User: The target is an MqsA family antitoxin from a type II toxin-antitoxin system of Candidatus Accumulibacter, and the binder is a nanobody.

Target sequence: MKCPICRHGETRPGAVTVPLECGGMTIVFREVPALVCENCGEAFHDEAVTASLLKQAEQAAAAGVEIDVRRFAVAA

Starting nanobody: QVQLQESGGGLVQAGSSLRLACAATGSIFIMDFMGWYRQAPGKQRGMVAIIERNGDAYYADSVKGRFTISRDNAKNTVYLQMNSLKPEDTATYYCHAIRRDGLGGSILYIHYWGQGTQVTVSS

Here is the predicted structure of the unmutated complex.
């Protein structure tokens, strides 16, 4: 699809790194699925993906994690 | 759960008009971008029109002057007025919406697709 942000590039399926901060914790998710614009680099996520990121970040914070780096995994 | 509900499609003769509507239900957020894409059999989904929250609108060249996109932010609804329809406009029309979310200190774009509404323009 044509990128709605820059309106110049096409978006393609890809993966991006998403850093999140939650309750004083930092967690970085690698390889998060997105449509990525080839011109401006903006990424667009399905709601299920962002919901999974938030859930995993909240669980890690509750477990006392301070810093973590993970590869994003789609829940089975 | 956010859902996009399209309406207004149908079968019309060339030269006729149709008005599509798409409501974003299940969200308290006003969408930052809303728009219409279309896909004919055997083709890729292509942009028709995009409208920003502030009302700034952008069109594919093939529809400029014939189609007008608009939105009602209070209803979280986007409209496409399609005038002077041609057989080439025959396609499934998909509503698309994007919101920004400041999840965990990052700005993320979350996007949604409707299930599509058929527009068929006979000669």
């Amino acid at each position: 699809m044509k990128c709605p942000i820059c309106r110049h590039g096409e978006t393609r399926p890809g993966a991006v790194t998403v850093p999140l901060e939650c309750g004083g914790m930092t967690i970085v998710f690698r390889e998060v699925p997105a449509l990525v614009c080839e011109n401006c680099g903006e990424a667009f996520h399905d709601e299920a993906v962002t919901a999974s990121l938030l859930k995993q970040a909240e669980q890690a914070a509750a477990a006392g994690v301070e810093i973590d780096v993970r590869r994003f995994a789609v829940a089975a | 759960q956010v859902q996009l509900q399209e309406s207004g499609g149908g079968l019309v003769q060339a030269g006729s008009s149709l008005r599509l509507a798409c409501a974003a239900t299940g969200s308290i957020f006003i969408m930052d971008f809303m728009g219409w894409y279309r896909q004919a059999p055997g083709k890729q989904r292509g942009m028709v029109a995009i409208i920003e929250r502030n009302g700034d609108a952008y069109y594919a060249d093939s529809v400029k002057g014939r189609f007008t996109i608009s939105r009602d932010n209070a209803k979280n609804t986007v409209y496409l007025q399609m005038n002077s329809l041609k057989p080439e406009d025959t396609a499934t029309y998909y509503c698309h919406a994007i919101r920004r979310d400041g999840l965990g200190g990052s700005i993320l774009y979350i996007h949604y697709w409707g299930q599509g509404t058929q527009v068929t323009v006979s000669s």

What is the site like?

Model: It spans the target's N-terminal loop from Met1 to Arg7, strands at Val18 to Cys22 and Glu42 to His45, and a helix bearing Glu47, Thr50 and Leu54. All structures and effects here come from computation, not experiment. Numbering runs sequentially along each chain, without an antibody scheme.

User: Taking the starting nanobody as the current lead, what happens with tyrosine in place of Leu103 and leucine in place of Ile110?

Model: In CDR3, Leu103 touches target Leu20 and Leu54, and Ile110 touches Glu47 and Thr50. Predicted affinity decreases. Tyrosine loses Leu20, leucine loses Glu47, and nanobody Tyr112 gives up a hydrogen bond to Glu47, so both shapes may fit less well.

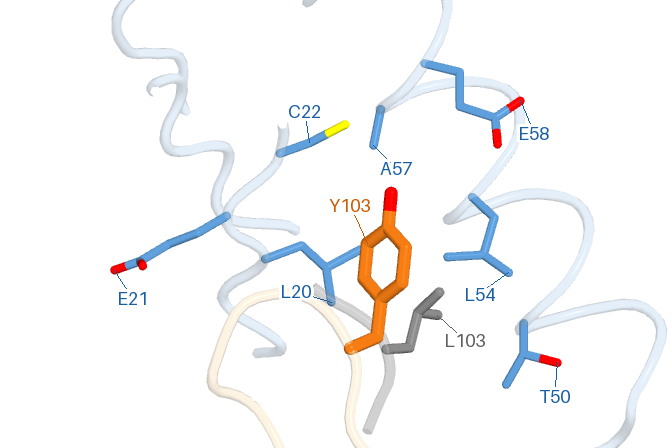
Tyrosine in place of Leu103 near target Leu20 and Leu54, with the old side chain gray, the new one orange and target residues blue. The close-ups each come from a single predicted structure, whose polar contacts are dashed; the text follows the consensus of the predictions, so the two can differ.

User: What about glutamate in place of Arg100, serine in place of Asp101 and aspartate in place of Ile107?

Model: None of these CDR3 residues steadily contacts the target. The mutant comes out behind in the prediction. Asp107 only grazes target Glu42, so contacts explain little, though added negative charge may suit this acidic region poorly.

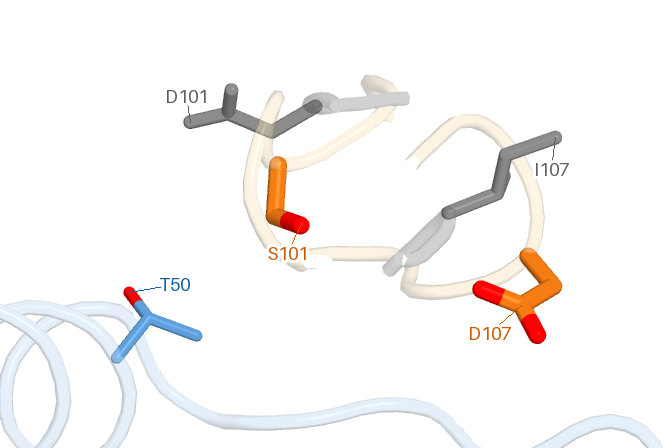
Aspartate in place of Ile107 and serine in place of Asp101, with target Thr50.

User: And alanine in place of Tyr58, serine in place of Ile98 and tryptophan in place of His111?

Model: Tyr58, in CDR2, rests against target Arg7, and Ile98, in CDR3, against Pro4 and Phe44. His111 touches target Leu35, Phe44 and His45, and hydrogen-bonds to Asp46 and the His45 backbone. Predicted affinity decreases sharply, and no reliable binding arrangement emerges. Lost packing or tryptophan's bulk could be responsible.

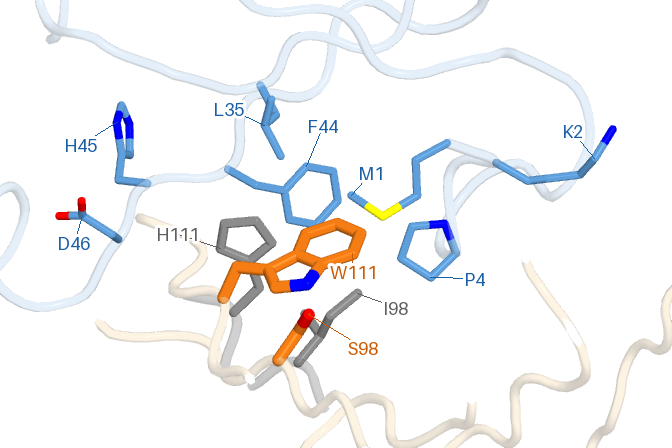
Tryptophan in place of His111 and serine in place of Ile98, near target Pro4, Phe44 and Asp46.

User: How about arginine in place of Gly104 and serine in place of Tyr109?

Model: Gly104 shares a backbone hydrogen bond with target Glu21. Tyr109 shares one with His45 and lies against Ile5, Glu42 and Phe44. Predicted affinity is essentially unchanged, and the current lead stays. Arginine reaches target Leu20, Cys22 and Leu54 and pairs with Glu58, while serine loses Ile5 but hydrogen-bonds to Glu42. Gains and losses may cancel.

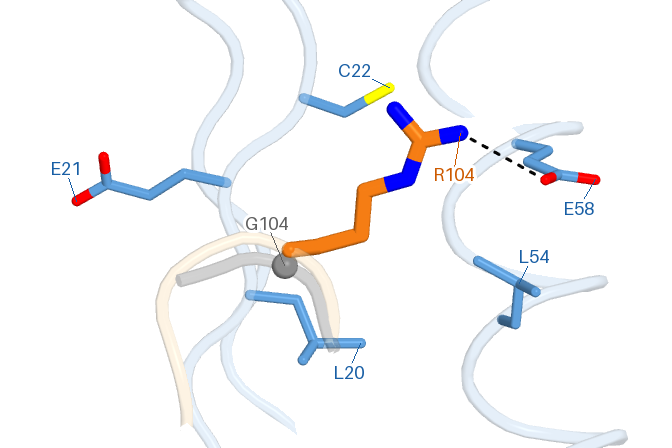
Arginine in place of Gly104, near target Leu20, Leu54 and Glu58.

User: What of proline in place of Ala57, isoleucine in place of Leu103 and valine in place of Ile110?

Model: Nanobody Ala57, in CDR2, has no lasting contact. Leu103 meets target Leu20 and Leu54, and Ile110 meets Glu47 and Thr50. Predicted affinity increases, making this the current lead. Isoleucine adds target Cys22, Ala57 and Glu58, valine keeps the old partners, and proline stays clear. Fuller coverage of the hydrophobic patch may help, but no mutation is isolated.

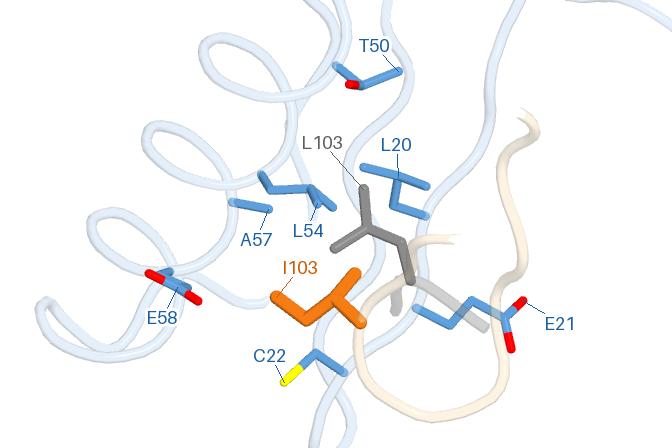
Isoleucine in place of Leu103, near target Leu20, Cys22 and Leu54.

User: Then proline in place of Ile103 and histidine in place of Tyr112?

Model: Ile103 covers that patch, and Tyr112, in CDR3, leans on target Glu47. In the prediction, this mutant comes out behind. Histidine keeps Glu47, but proline retains only Leu54, and nanobody Arg99 loses its salt bridge to Glu47. Proline's short, constrained ring probably covers too little.

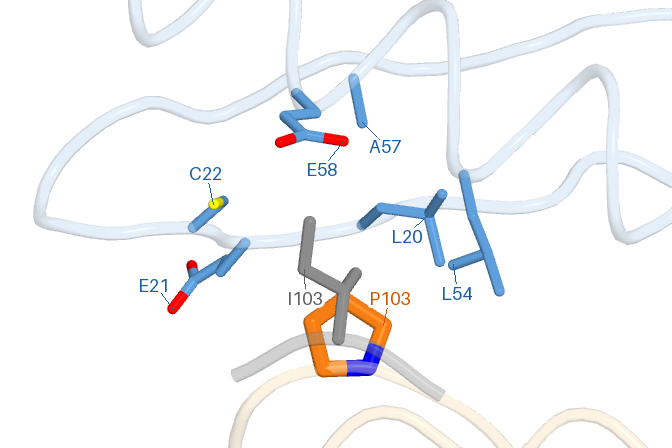
Proline in place of Ile103, near target Leu20 and Leu54.

User: What follows from tyrosine in place of Glu52 and valine in place of Leu108?

Model: Glu52, in CDR2, forms a salt bridge with target Arg7, while Leu108 in the current lead contacts Leu20, Thr50 and Leu54. Predicted affinity decreases. Tyrosine trades the charge pair for a hydrogen bond to the target's Pro4 backbone, and the shorter valine merely brushes Val18, His45 and Thr50. Either loss could matter.

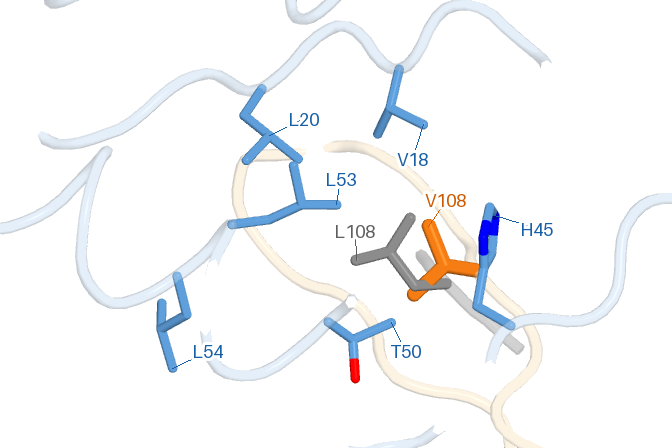
Valine in place of Leu108, near target Val18, His45 and Thr50.

User: Consider tyrosine in place of Arg99, valine in place of Tyr109 and arginine in place of Tyr112.

Model: Arg99 pairs with target Glu47, which Tyr112 also touches, and Tyr109 spans Ile5, Glu42 and Phe44. The mutant comes out far behind in the prediction. Tyr99 hydrogen-bonds to Glu47 and Arg112 takes over the salt bridge, but valine loses Ile5 and Glu42. The new bonds apparently cannot replace the aromatic packing.

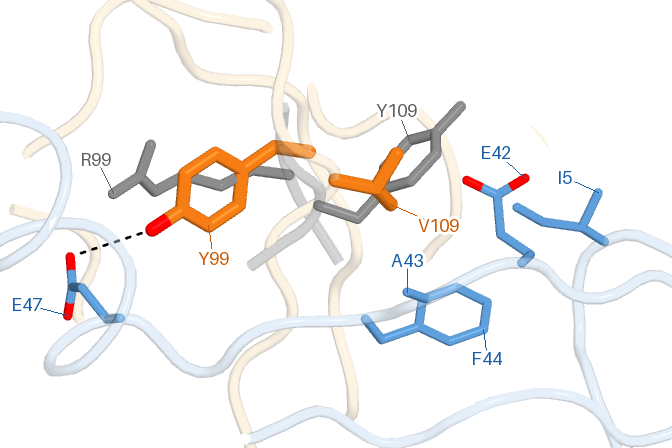
Valine in place of Tyr109 and tyrosine in place of Arg99, near target Ile5, Phe44 and Glu47.

User: And proline in place of Ile98, tyrosine in place of Ser106 and serine in place of Tyr112?

Model: Ile98 sits against target Pro4 and Phe44, and Tyr112 against Glu47. Ser106 touches Leu20 and hydrogen-bonds to the Glu21 backbone. There is a large decrease in predicted affinity, with no dependable placement on the target. Proline may distort the base of CDR3, though the other mutations could contribute.

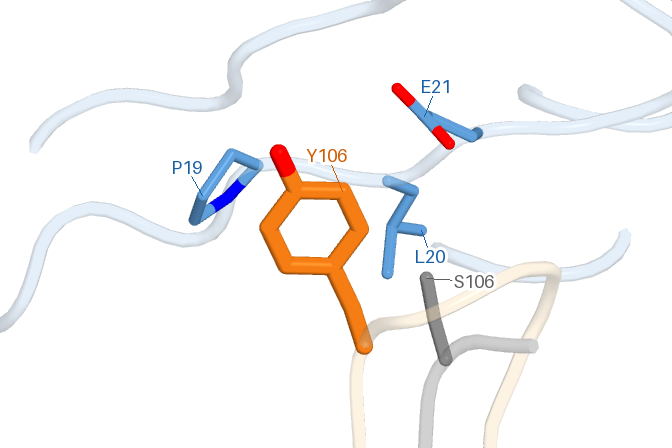
Tyrosine in place of Ser106, near target Pro19, Leu20 and Glu21.

User: How does leucine in place of both Tyr58 and Gly104 fare?

Model: Tyr58 contacts target Arg7, and Gly104 now hardly reaches Glu21. This mutant comes out ahead in the prediction and becomes the current lead. Leu58 keeps Arg7, which gains a salt bridge from nanobody Asp56. Leu104 bonds to the target's Glu21 backbone and nestles against Leu20, Cys22 and Leu54, plausibly burying hydrophobic surface that glycine cannot. Both mutations may contribute.

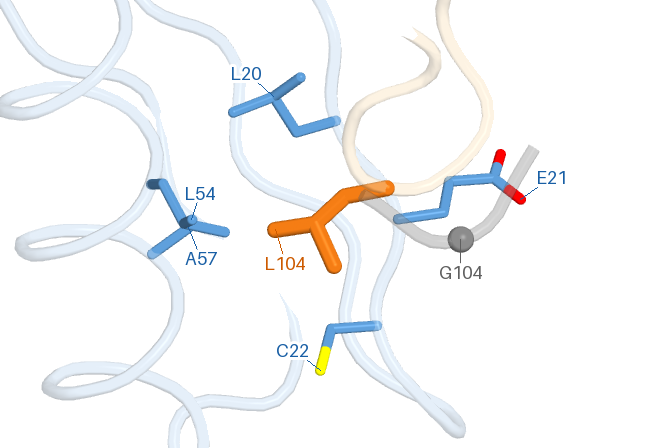
Leucine in place of Gly104, near target Leu20, Cys22 and Leu54.

User: What about glycine in place of Leu104, proline in place of Ile107 and isoleucine in place of Val110?

Model: Leu104 fills that patch, Ile107 has no steady partner, and Val110 touches target Glu47 and Thr50. Predicted affinity decreases. Contacts at 107 and 110 are unchanged, while glycine keeps only the backbone bond, which suggests that leucine's side chain is useful.

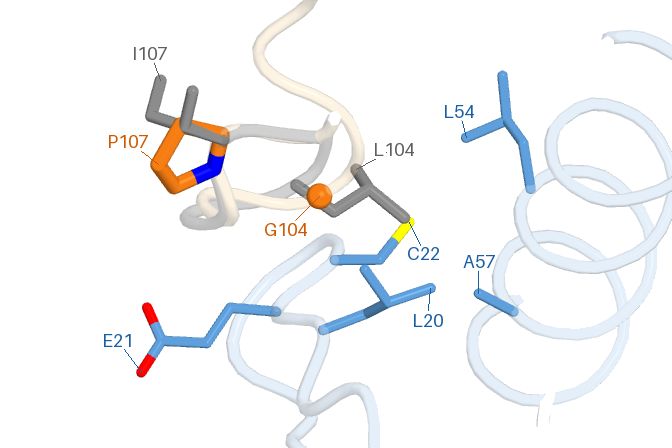
Glycine in place of Leu104 and proline in place of Ile107, with target Leu20, Cys22 and Leu54.

User: And methionine in place of Ile98 with glutamine in place of Tyr112?

Model: Ile98 contacts target Pro4 and Phe44, and Tyr112 contacts Glu47. The prediction puts this mutant far behind. Methionine adds Ile5, but glutamine scarcely meets Glu47, and nanobody Ile50 and Asp56 lose a Lys2 contact and the Arg7 salt bridge, respectively. Despite other new contacts to Glu47, flexible side chains may support this interface less well.

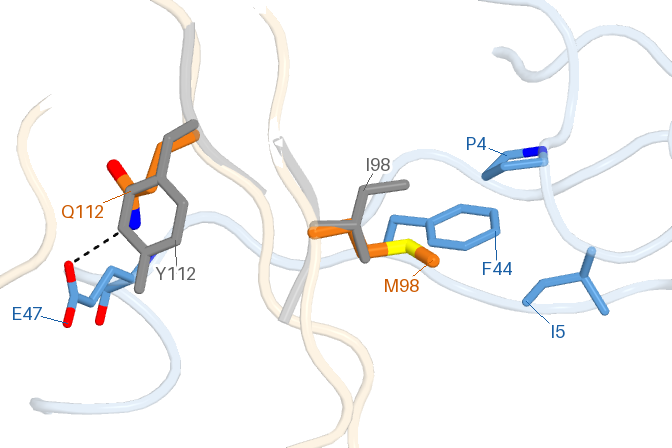
Methionine in place of Ile98 and glutamine in place of Tyr112, near target Pro4, Phe44 and Glu47.

User: What happens with arginine in place of Ser106 and alanine in place of Tyr109?

Model: Ser106 now hydrogen-bonds to the target's Pro19 backbone, and Tyr109 covers Ile5, Glu42 and Phe44. Predicted affinity decreases steeply. Arginine lies along Pro19 and Leu20 without that bond, and alanine loses Ile5 and Glu42. Serine at 109 was tolerated alongside Arg104, so losing the ring may be only part of the cause.

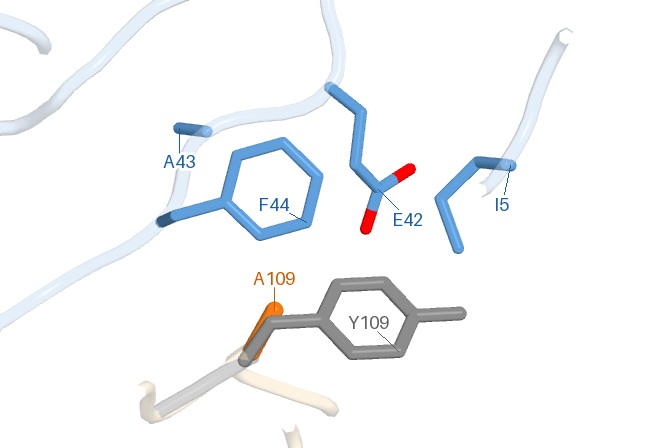
Alanine in place of Tyr109, near target Ile5, Glu42 and Phe44.

User: How about tryptophan in place of Phe33 and valine in place of Leu104?

Model: Phe33, in CDR1, rests on target Pro4 and Ile5, and Leu104 on Leu20, Cys22 and Leu54. The mutant comes out far behind in the prediction. Tryptophan keeps its partners, but valine only skims Glu21 and Cys22 and loses the backbone bond. Its early branching may fit badly, although tryptophan's bulk could also cost something.

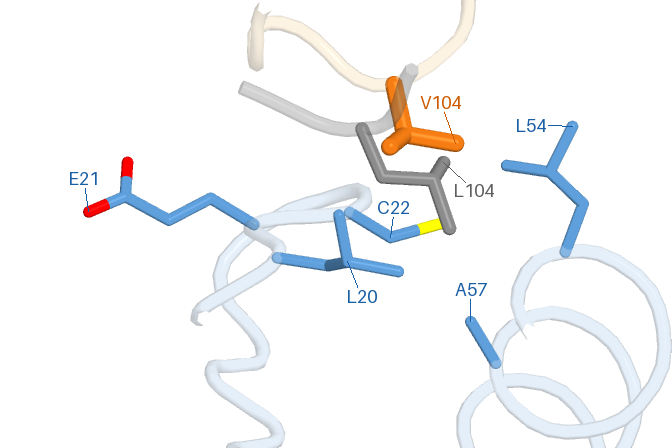
Valine in place of Leu104, near target Glu21 and Cys22.

User: And phenylalanine in place of Asp56, tryptophan in place of Leu104 and lysine in place of Tyr109?

Model: Asp56, in CDR2, holds target Arg7 by a salt bridge and a backbone hydrogen bond. Leu104 occupies the Leu20 patch, and Tyr109 covers Ile5, Glu42 and Phe44. Predicted affinity decreases. Lysine pairs with Glu42 and tryptophan reaches as far as target Met25 and Ala61, but tryptophan loses the Glu21 backbone bond and phenylalanine merely leans on Arg7. Broader contact apparently does not repay the lost polar bonds.

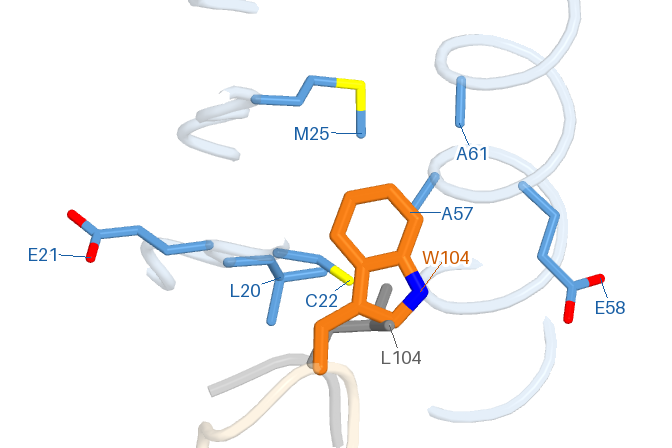
Tryptophan in place of Leu104, near target Leu20, Met25 and Ala61.

User: What of proline in place of Ile30 and phenylalanine in place of Tyr112?

Model: Ile30, in CDR1, makes no steady contact, and Tyr112 lies against target Glu47. Predicted affinity increases, so the current lead takes both mutations. Phenylalanine keeps Glu47, which gains a hydrogen bond from the backbone of nanobody Val2. The tyrosine hydroxyl seems dispensable, and proline, still off the target, may stiffen CDR1.

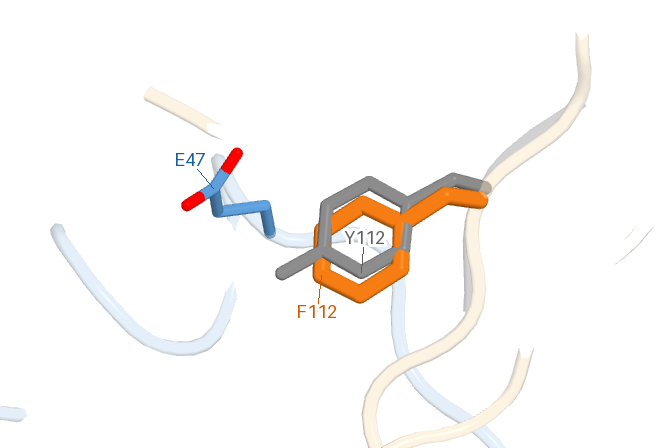
Phenylalanine in place of Tyr112, beside target Glu47.

User: Then asparagine in place of Asp56 and glutamine in place of Leu108?

Model: Asp56 pairs with target Arg7, and Leu108 now contacts Val18 and His45. In the prediction, the mutant comes out far behind. The nanobody shifts, asparagine loses Arg7, and glutamine only brushes His45 and Thr50. Neutral amides probably replace neither the charge nor the hydrophobic packing.

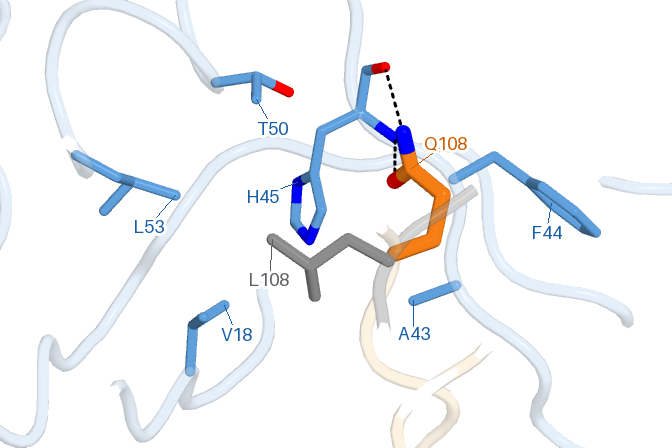
Glutamine in place of Leu108, near target Val18, His45 and Thr50.

User: What about glutamine in place of His96 and valine in place of Ser106?

Model: His96, in CDR3, touches target Met1, and Ser106 bonds to the Pro19 backbone. Predicted affinity decreases. Glutamine loses Met1, valine trades the bond for contact with Leu20, and nanobody Leu104 loses its Glu21 backbone bond. Serine's hydroxyl may help hold the loop against this strand.

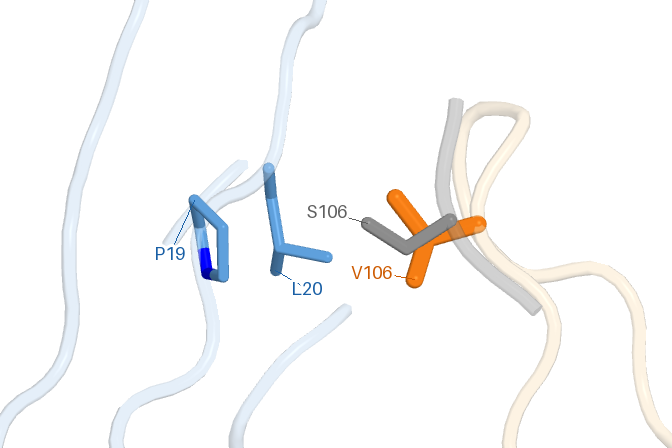
Valine in place of Ser106, near target Pro19 and Leu20.

User: And tyrosine in place of Leu58 with proline in place of Ile98?

Model: Leu58 touches target Arg7, and Ile98 touches Pro4 and Phe44. Predicted affinity decreases greatly, leaving no trustworthy model of the complex. Earlier leads accommodate Tyr58, so proline, which removes a backbone hydrogen-bond donor and reshapes the side chain, is the likelier cause.

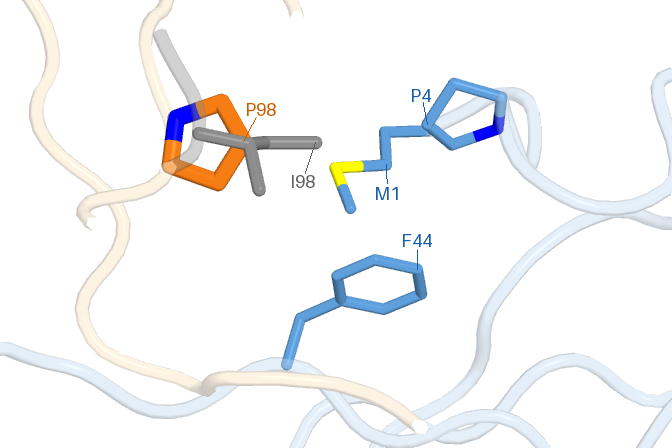
Proline in place of Ile98, overlaid on the current lead's pose near target Met1, Pro4 and Phe44.

User: Which design is best overall, and what does this target want?

Model: The best carries Pro30, Pro57, Leu58, Ile103, Leu104, Val110 and Phe112. It comes out far ahead of the start in the prediction, with a confidently modelled interface.

Final nanobody: QVQLQESGGGLVQAGSSLRLACAATGSIFPMDFMGWYRQAPGKQRGMVAIIERNGDPLYADSVKGRFTISRDNAKNTVYLQMNSLKPEDTATYYCHAIRRDGILGSILYVHFWGQGTQVTVSS

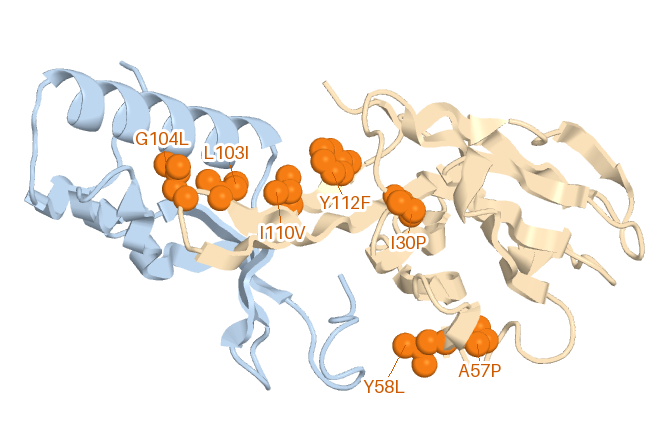
The final complex, with the target pale blue, the nanobody pale orange and side chains that differ from the start as orange spheres.

The predictions favor a largely hydrophobic CDR3, held by backbone bonds from Tyr109 and His111 to target His45 and from Leu104 to Glu21. They favor isoleucine at 98 against target Pro4 and Phe44, leucine at 104 against Leu20, Cys22 and Leu54, and leucine at 108 against Val18 and His45. Ile103 and Val110 supply aliphatic contact with target Thr50, while Tyr109 and Phe112 lay rings against Ile5 and Glu47, respectively.

Around the target's N-terminal loop, the predictions favor keeping Phe33 on Pro4 and Ile5, His96 on Met1, and the acidic Glu52 and Asp56 paired with Arg7. Across the site, the small, polar Ser106 suits the target's Pro19 backbone.

Since the mutations come in groups, individual effects remain inferences. On that basis, the predictions argue against replacing Ile98, especially with proline, neutralizing the partners of Arg7, removing the hydroxyl at 106 or the ring at 112, and putting short or polar side chains at 108.